User: The target is an ABM domain-containing protein from Methanomicrobiales, and the binder is a nanobody.

Target sequence: MPGIPDTPPRTRSPWPGRCSLEILVMPTIAPLAHIVTLTIRVRPAFIDRMRVIAHELLVSSRKEDGCIIYLTAESTETGGLFLITSVWRDQQAYETHRYSPYVRAFESQIAPEVLHGAASSKTWRNLG

Starting nanobody: EVQLVESGGGLVQAGGSLRLSCVASGINIRDNLMAWYRQPPGNERDWVATILDDSTKYADSVKGRFTVSRDNAKNTLYLQMNSLEPEDTATYYCWDFYNNIWGQGTLVTVSS

The two are predicted to dock like this:
């Protein structure tokens, strides 16, 4: 079901076992949902490569059973600034993700390319 | 809570050596991407070295002179700096990538 999923968001479907583009937000996300944002600014010469590896990271992440939402985005205002927003079933699901070999591969590729240490990871409380 | 505390900076003459330490708490550095950055006086913070698992990477300006390592039992990251040059003068910071945690920094001054 590519493209925009069914509307309205009042679907009664249970959460799928994995993150997908067809997910419509349920009225309530589980209280233990673990919400993470990561912002990374990369040096200009790396921007095209970052687009590729961010997409690869998105594809792999959405296959994990514990992944509810995974989005990657690029700032329209600041060159080379990327945002990764993800929502996980719980903290353990996120831990499984962050220590996986493919996330380690992502980290290894981007660490020397982060412009002036401009990377930030934050966790968020679910407010519904 | 994640905390990183650097130490080992000081004044050293060109050609000398120093070893910096970064003691971590609230994380297990064994499994995390850890890095050293430095900020020369009046300049921006620049990448020095990265360690993840058994893999290390270095900025060209320090390759062959600096070695990043860790002692997992002490939860401590190290930066061995040899053949120091005046251009290495900076405040050195350790960094935990995903938690976005920096230490307070330790000043290294290399006199000519």
């Amino acid at each position: 079901m590519p493209g925009i999923p069914d509307t309205p968001p009042r679907t009664r479907s249970p959460w799928p076992g994995r993150c997908s583009l067809e997910i419509l937000v349920m009225p309530t996300i589980a209280p233990l949902a673990h919400i993470v944002t990561l912002t990374i600014r990369v040096r200009p010469a790396f921007i095209d490569r970052m687009r590729v590896i961010a997409h690869e990271l998105l594809v792999s992440s959405r296959k994990e059973d514990g992944c509810i939402i995974y989005l990657t985005a690029e700032s329209t205002e600041t060159g080379g600034l990327f945002l990764i927003t993800s929502v996980w079933r719980d903290q353990q699901a996120y831990e499984t993700h962050r220590y996986s070999p493919y996330v380690r591969a992502f980290e290894s590729q981007i660490a020397p390319e982060v412009l002036h240490g401009a990377a930030s990871s934050k966790t968020w409380r679910n407010l519904g | 809570e994640v905390q990183l505390v650097e130490s080992g900076g000081g004044l050293v003459q060109a050609g000398g050596s120093l070893r910096l330490s970064c003691v971590a708490s609230g994380i297990n550095i064994r499994d995390n991407l850890m890095a050293w950055y430095r900020q020369p006086p009046g300049n921006e913070r620049d990448w020095v070295a990265t360690i993840l698992d058994d893999s290390t990477k270095y900025a060209d300006s320090v390759k062959g002179r600096f070695t990043v390592s860790r002692d997992n039992a002490k939860n401590t990251l190290y930066l061995q700096m040899n053949s120091l040059e005046p251009e290495d003068t900076a405040t050195y910071y350790c960094w935990d990538f995903y938690n976005n945690i920096w230490g307070q920094g330790t000043l290294v001054t290399v006199s000519s």

Where is the site?

Expert: It spans a helical stretch of the target from Y94 to P112, a loop carrying V114, H116 and G117, and strand residues L38 to I40 and A119 to S121. Numbering is sequential along each chain and follows no antibody scheme. None of these binders has been made or tested, so every structure and outcome is a prediction.

User: What does D53R do in the nanobody's CDR2?

Expert: Predicted binding is reduced. The binder's D53 forms a salt bridge with target R104, and arginine would put two positive charges together. Repulsion is a likely cause, though the mutant has no reliable pose to confirm it.

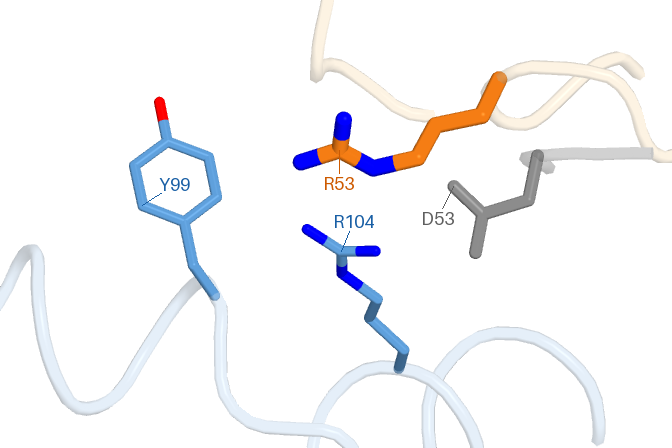
D53R is shown near target Y99 and R104, with the old side chain gray, the new one orange and target residues blue. Dashes in these pictures mark polar contacts in a single prediction; some don't hold up in repeat predictions, and the text doesn't count them.

User: And N100D, in CDR3?

Expert: This design is a poorer predicted binder. The binder's N100 rests against target S120, and the mutant cannot be placed with confidence. Aspartate is about the same size, so its charge or the loss of a hydrogen bond donor may be responsible.

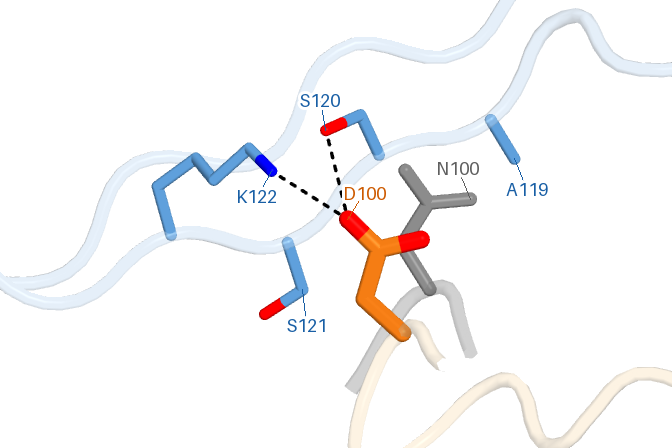
N100D is shown beside target A119, S120, S121 and K122.

User: What about D53Q/K57Y/Y98V, across CDR2 and CDR3?

Expert: Together they are predicted to impair binding. In the starting binder, D53 pairs with target R104, K57 hydrogen bonds to the backbone of target S108, and Y98 lies against target R98 and E107, hydrogen bonding to the latter. All three side chains change at once and the pose is uncertain, so no single mutation can be blamed.

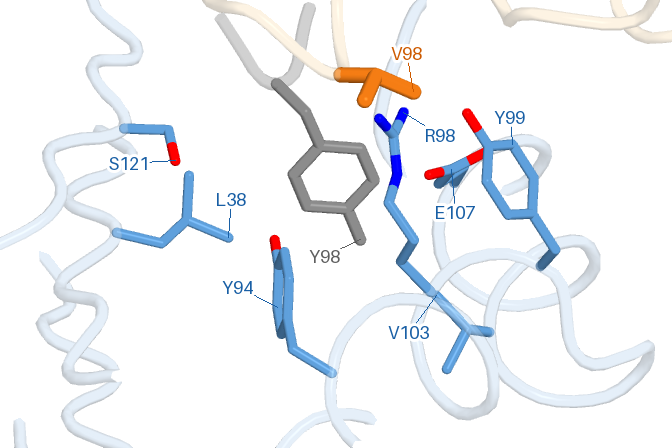
Y98V, with the variant laid onto the earlier design's pose, is shown near target Y94, R98, V103 and E107.

User: How does N100S fare?

Expert: Predicted binding is improved, and this becomes the running best. Serine touches target S120 just as asparagine does, so the contacts do not explain the gain. Given the aspartate result, a small, neutral side chain may fit best beside this strand.

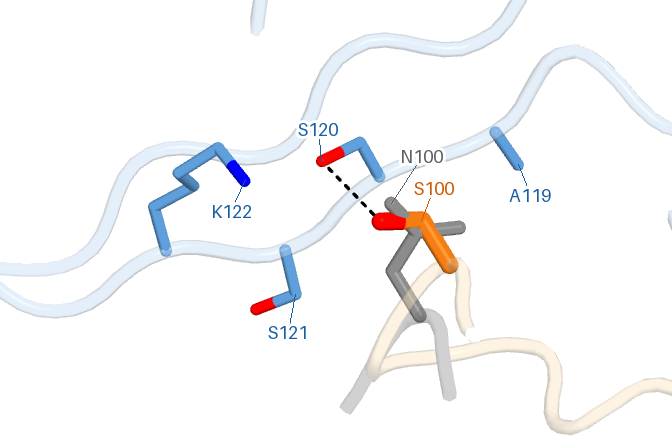
N100S is shown alongside target A119 to K122.

User: With S100 in place, what does L33F do in CDR1?

Expert: Predicted binding is weaker. The binder's L33 sits against target E107 and A111. Phenylalanine is also hydrophobic but is flat and rigid, and it may fit that surface poorly. With no dependable pose, that remains a guess.

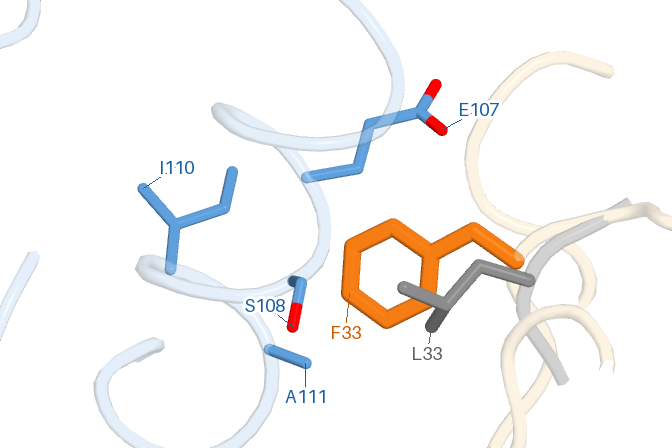
L33F is shown with target E107, S108, I110 and A111.

User: And L33K?

Expert: It is a much poorer predicted binder. Lysine might seem a natural partner for target E107, yet no convincing pose emerges. Leucine also covers target A111, and burying a charge against that nonpolar surface is probably costly.

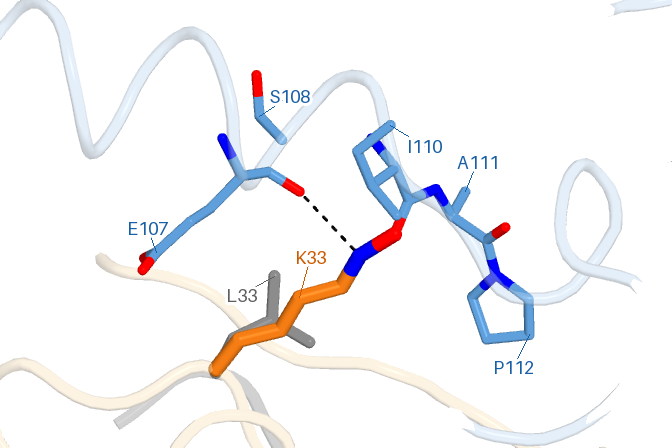
L33K is shown near target E107, I110, A111 and P112.

User: What about L33W?

Expert: Predicted binding is greatly improved, making this the running best. Tryptophan keeps leucine's contacts with target E107 and A111 and extends to I110 and V114. Elsewhere, the binder's L52 gains contact with target E107, D53 with R104, and F97 with S120.

The broad indole ring seems to fill a largely hydrophobic patch. Since phenylalanine lowers predicted binding, the benefit probably comes from tryptophan's particular reach and shape rather than from simply having a ring.

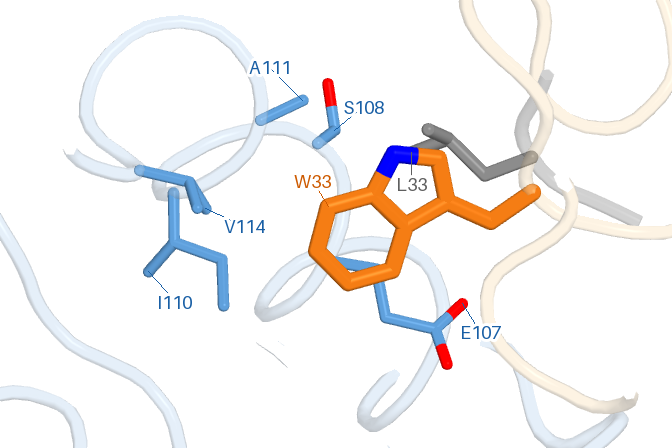
L33W is shown among target E107, I110, A111 and V114.

User: On the design carrying W33 and S100, what does Y98V do alone?

Expert: It is predicted to impair binding severely. The binder's Y98 lies against target R98 and E107 and hydrogen bonds to E107. Valine is short and has no hydroxyl, so it probably cannot do either job, although its placement is unresolved.

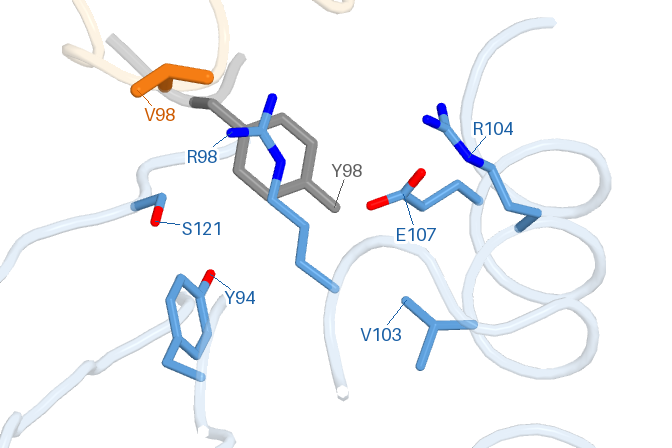
Y98V is shown near target Y94, R98, R104 and E107.

User: And next door, F97W?

Expert: Predicted binding is much weaker. The binder's F97 nestles against target L38, A119, S120 and S121. Tryptophan keeps L38 and A119 and reaches I40, but loses both serines. The binder's D53 also loses its packing against target R104. The larger ring appears to sit differently on the strands and unsettle the wider fit.

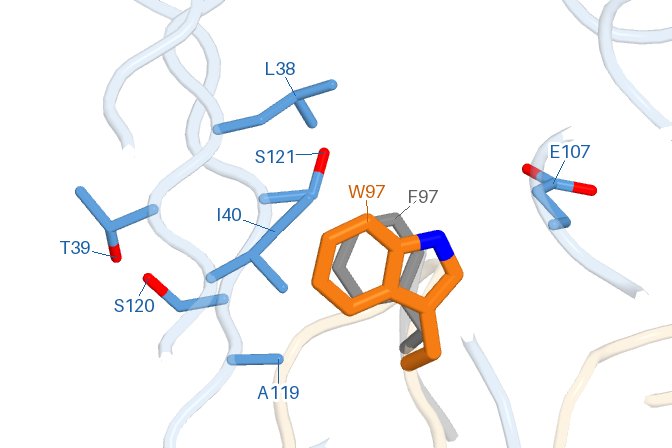
F97W is shown against target L38, I40, A119, S120 and S121.

User: How does T50M/W95Y/Y98N do?

Expert: Predicted binding is sharply reduced, and no trustworthy pose is found. In the running best, T50 touches target A111, W95 covers target A119, and Y98 engages target R98 and E107. The mutations lengthen the first side chain and shrink the other two. Crowding or lost packing could each contribute, but this design cannot separate them.

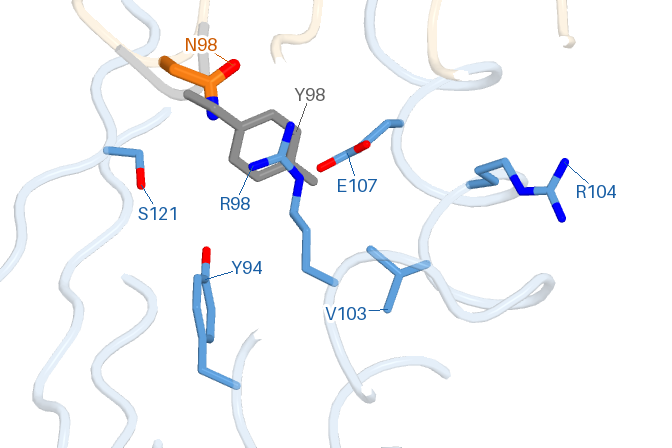
Y98N is shown with target Y94, R98, V103 and E107.

User: What happens with D53S?

Expert: The result is a far poorer predicted binder. Serine hydrogen bonds to target R104 but gives up aspartate's salt bridge and packing there. The binder's W33 also loses target V114, and K57 loses a hydrogen bond to target S108. Around target H116, the binder's R45 and W102 gain packing while Y37 loses it. A neutral hydrogen bond seems a poor substitute for the charge pair, which may help position the whole nanobody.

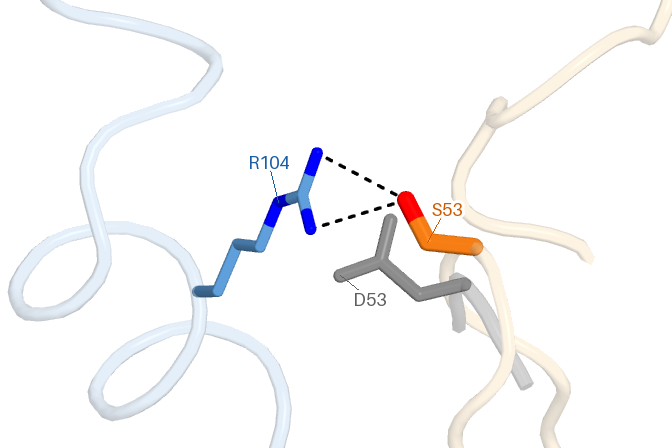
D53S is shown beside target R104.

User: What about R30S/N32E/L52I, in CDR1 and CDR2?

Expert: This combination is a better predicted binder and becomes the running best. The binder's R30 only grazes target Y99, and S30 has no persistent contact. N32 hydrogen bonds to target R98, whereas E32 forms a salt bridge with it and a hydrogen bond to target Y99. I52 meets the same target residues as L52: R104, E107 and S108.

The new charge pair is a plausible explanation, and removing R30 also takes a positive charge away from an arginine-bearing helix. None of the three is tried alone, so the credit stays with the set.

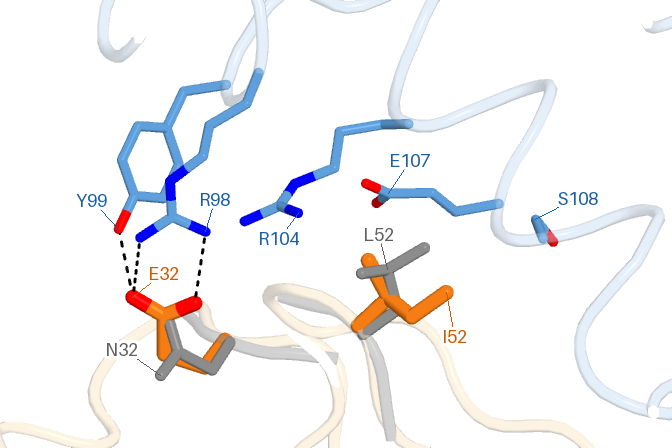
L52I and N32E are shown with target R98, Y99, R104, E107 and S108.

User: With those three carried forward, what does Y98N do by itself?

Expert: Predicted binding is reduced. Asparagine still touches target R98, and a hydrogen bond involving backbone forms with target S121, but both the packing and the hydrogen bond with target E107 disappear. Together with the valine result, this suggests the position needs tyrosine's length and polar tip.

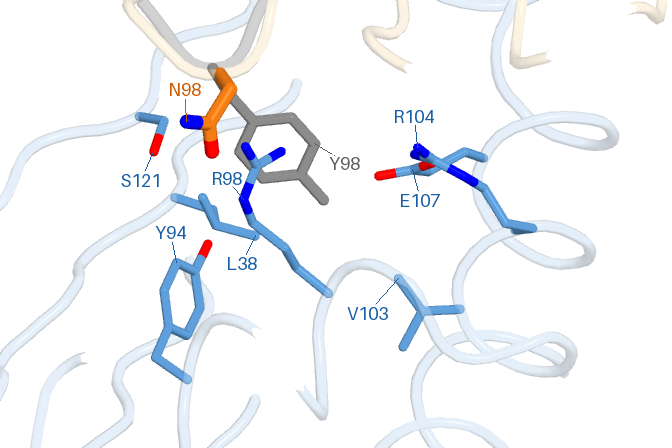
Y98N is shown near target R98, E107 and S121.

User: And D53Q alone?

Expert: It is predicted to impair binding greatly. Glutamine hydrogen bonds to the backbone of target R104 and to E107 and S108, but the salt bridge and packing with R104 are gone. As with serine, neutral hydrogen bonds apparently cannot make up for the missing negative charge.

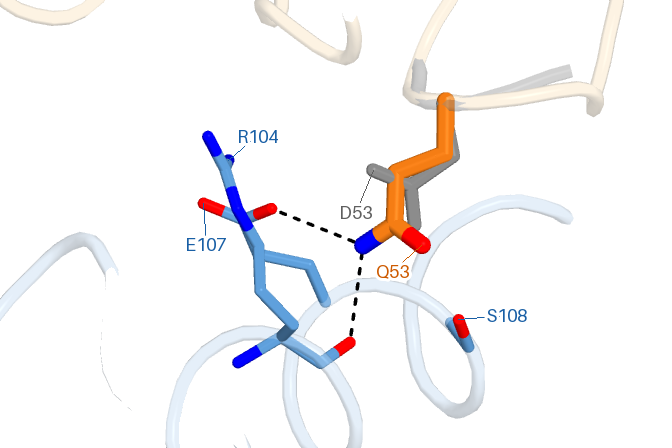
D53Q, with the old binder laid onto the new pose, is shown near target R104, E107 and S108.

User: What about D53Y?

Expert: Predicted binding is weaker. An aromatic ring can stack on arginine, but this one only brushes target R104, and the salt bridge is lost. The contacts do not explain why the drop is smaller than with glutamine. Every replacement tried here lacks a negative charge, which points to that charge as the useful feature.

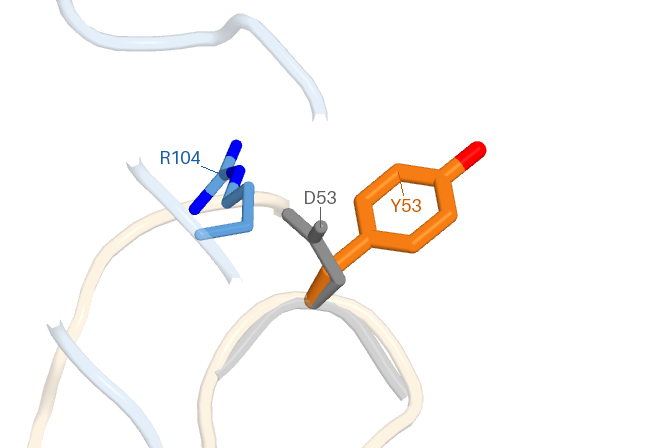
D53Y is shown next to target R104.

User: How does I52V/K57S/Y98L fare?

Expert: Predicted binding is heavily reduced. In the running best, I52 lies along target R104, E107 and S108, K57 hydrogen bonds to target S108 and touches P112, and Y98 holds target R98 and E107. All three replacements are shorter and may leave those contacts out of reach. The pose is too uncertain to tell, and the mutations' shares of the loss are unknown.

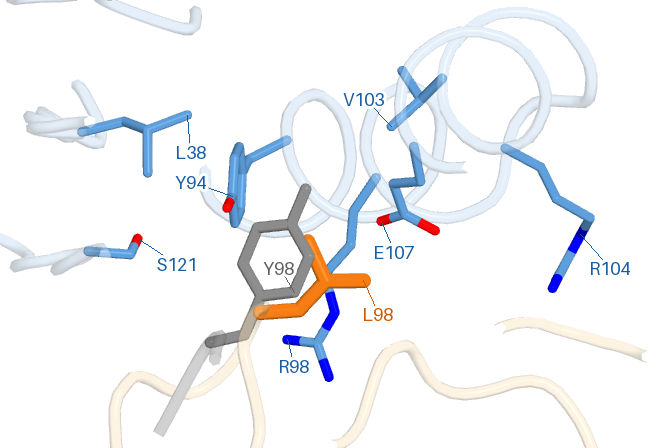
Y98L is shown near target Y94, R98, R104 and E107.

User: Which design is best overall?

Expert: It is R30S/N32E/L33W/L52I/N100S, a far better predicted binder than the start, with a confidently modelled interface. In it, the binder's S100 hydrogen bonds to the backbone of target S121.

Final nanobody: EVQLVESGGGLVQAGGSLRLSCVASGINISDEWMAWYRQPPGNERDWVATIIDDSTKYADSVKGRFTVSRDNAKNTLYLQMNSLEPEDTATYYCWDFYNSIWGQGTLVTVSS

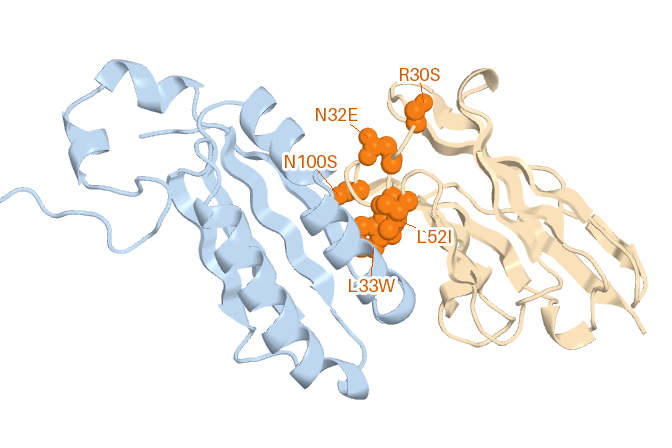
The whole final complex is shown with the target pale blue, the binder pale orange and side chains that differ from the start as orange spheres.

User: So what does this target want from a binder?

Expert: The predictions favor tryptophan at binder position 33, spanning target E107, I110, A111 and V114, and aspartate at 53, paired with target R104. In CDR3 they favor phenylalanine at 97 against the target's strands, tyrosine at 98 reaching target R98 and E107, and a small, neutral serine at 100.

Glutamate at binder position 32, facing target R98, is favored as part of a set with S30 and I52. The binder's T50, K57 and W95 are changed only in combinations, so their individual importance is unsettled. Its framework residues Y37, E44, R45, W47 and W102 meet target P112, H116 and G117 but are never varied.

The predictions argue against neutral or positive residues at binder position 53, lysine or phenylalanine at 33, tryptophan at 97, shorter side chains at 98 and aspartate at 100. They favor extra bulk where it reaches new surface while keeping the contacts already there.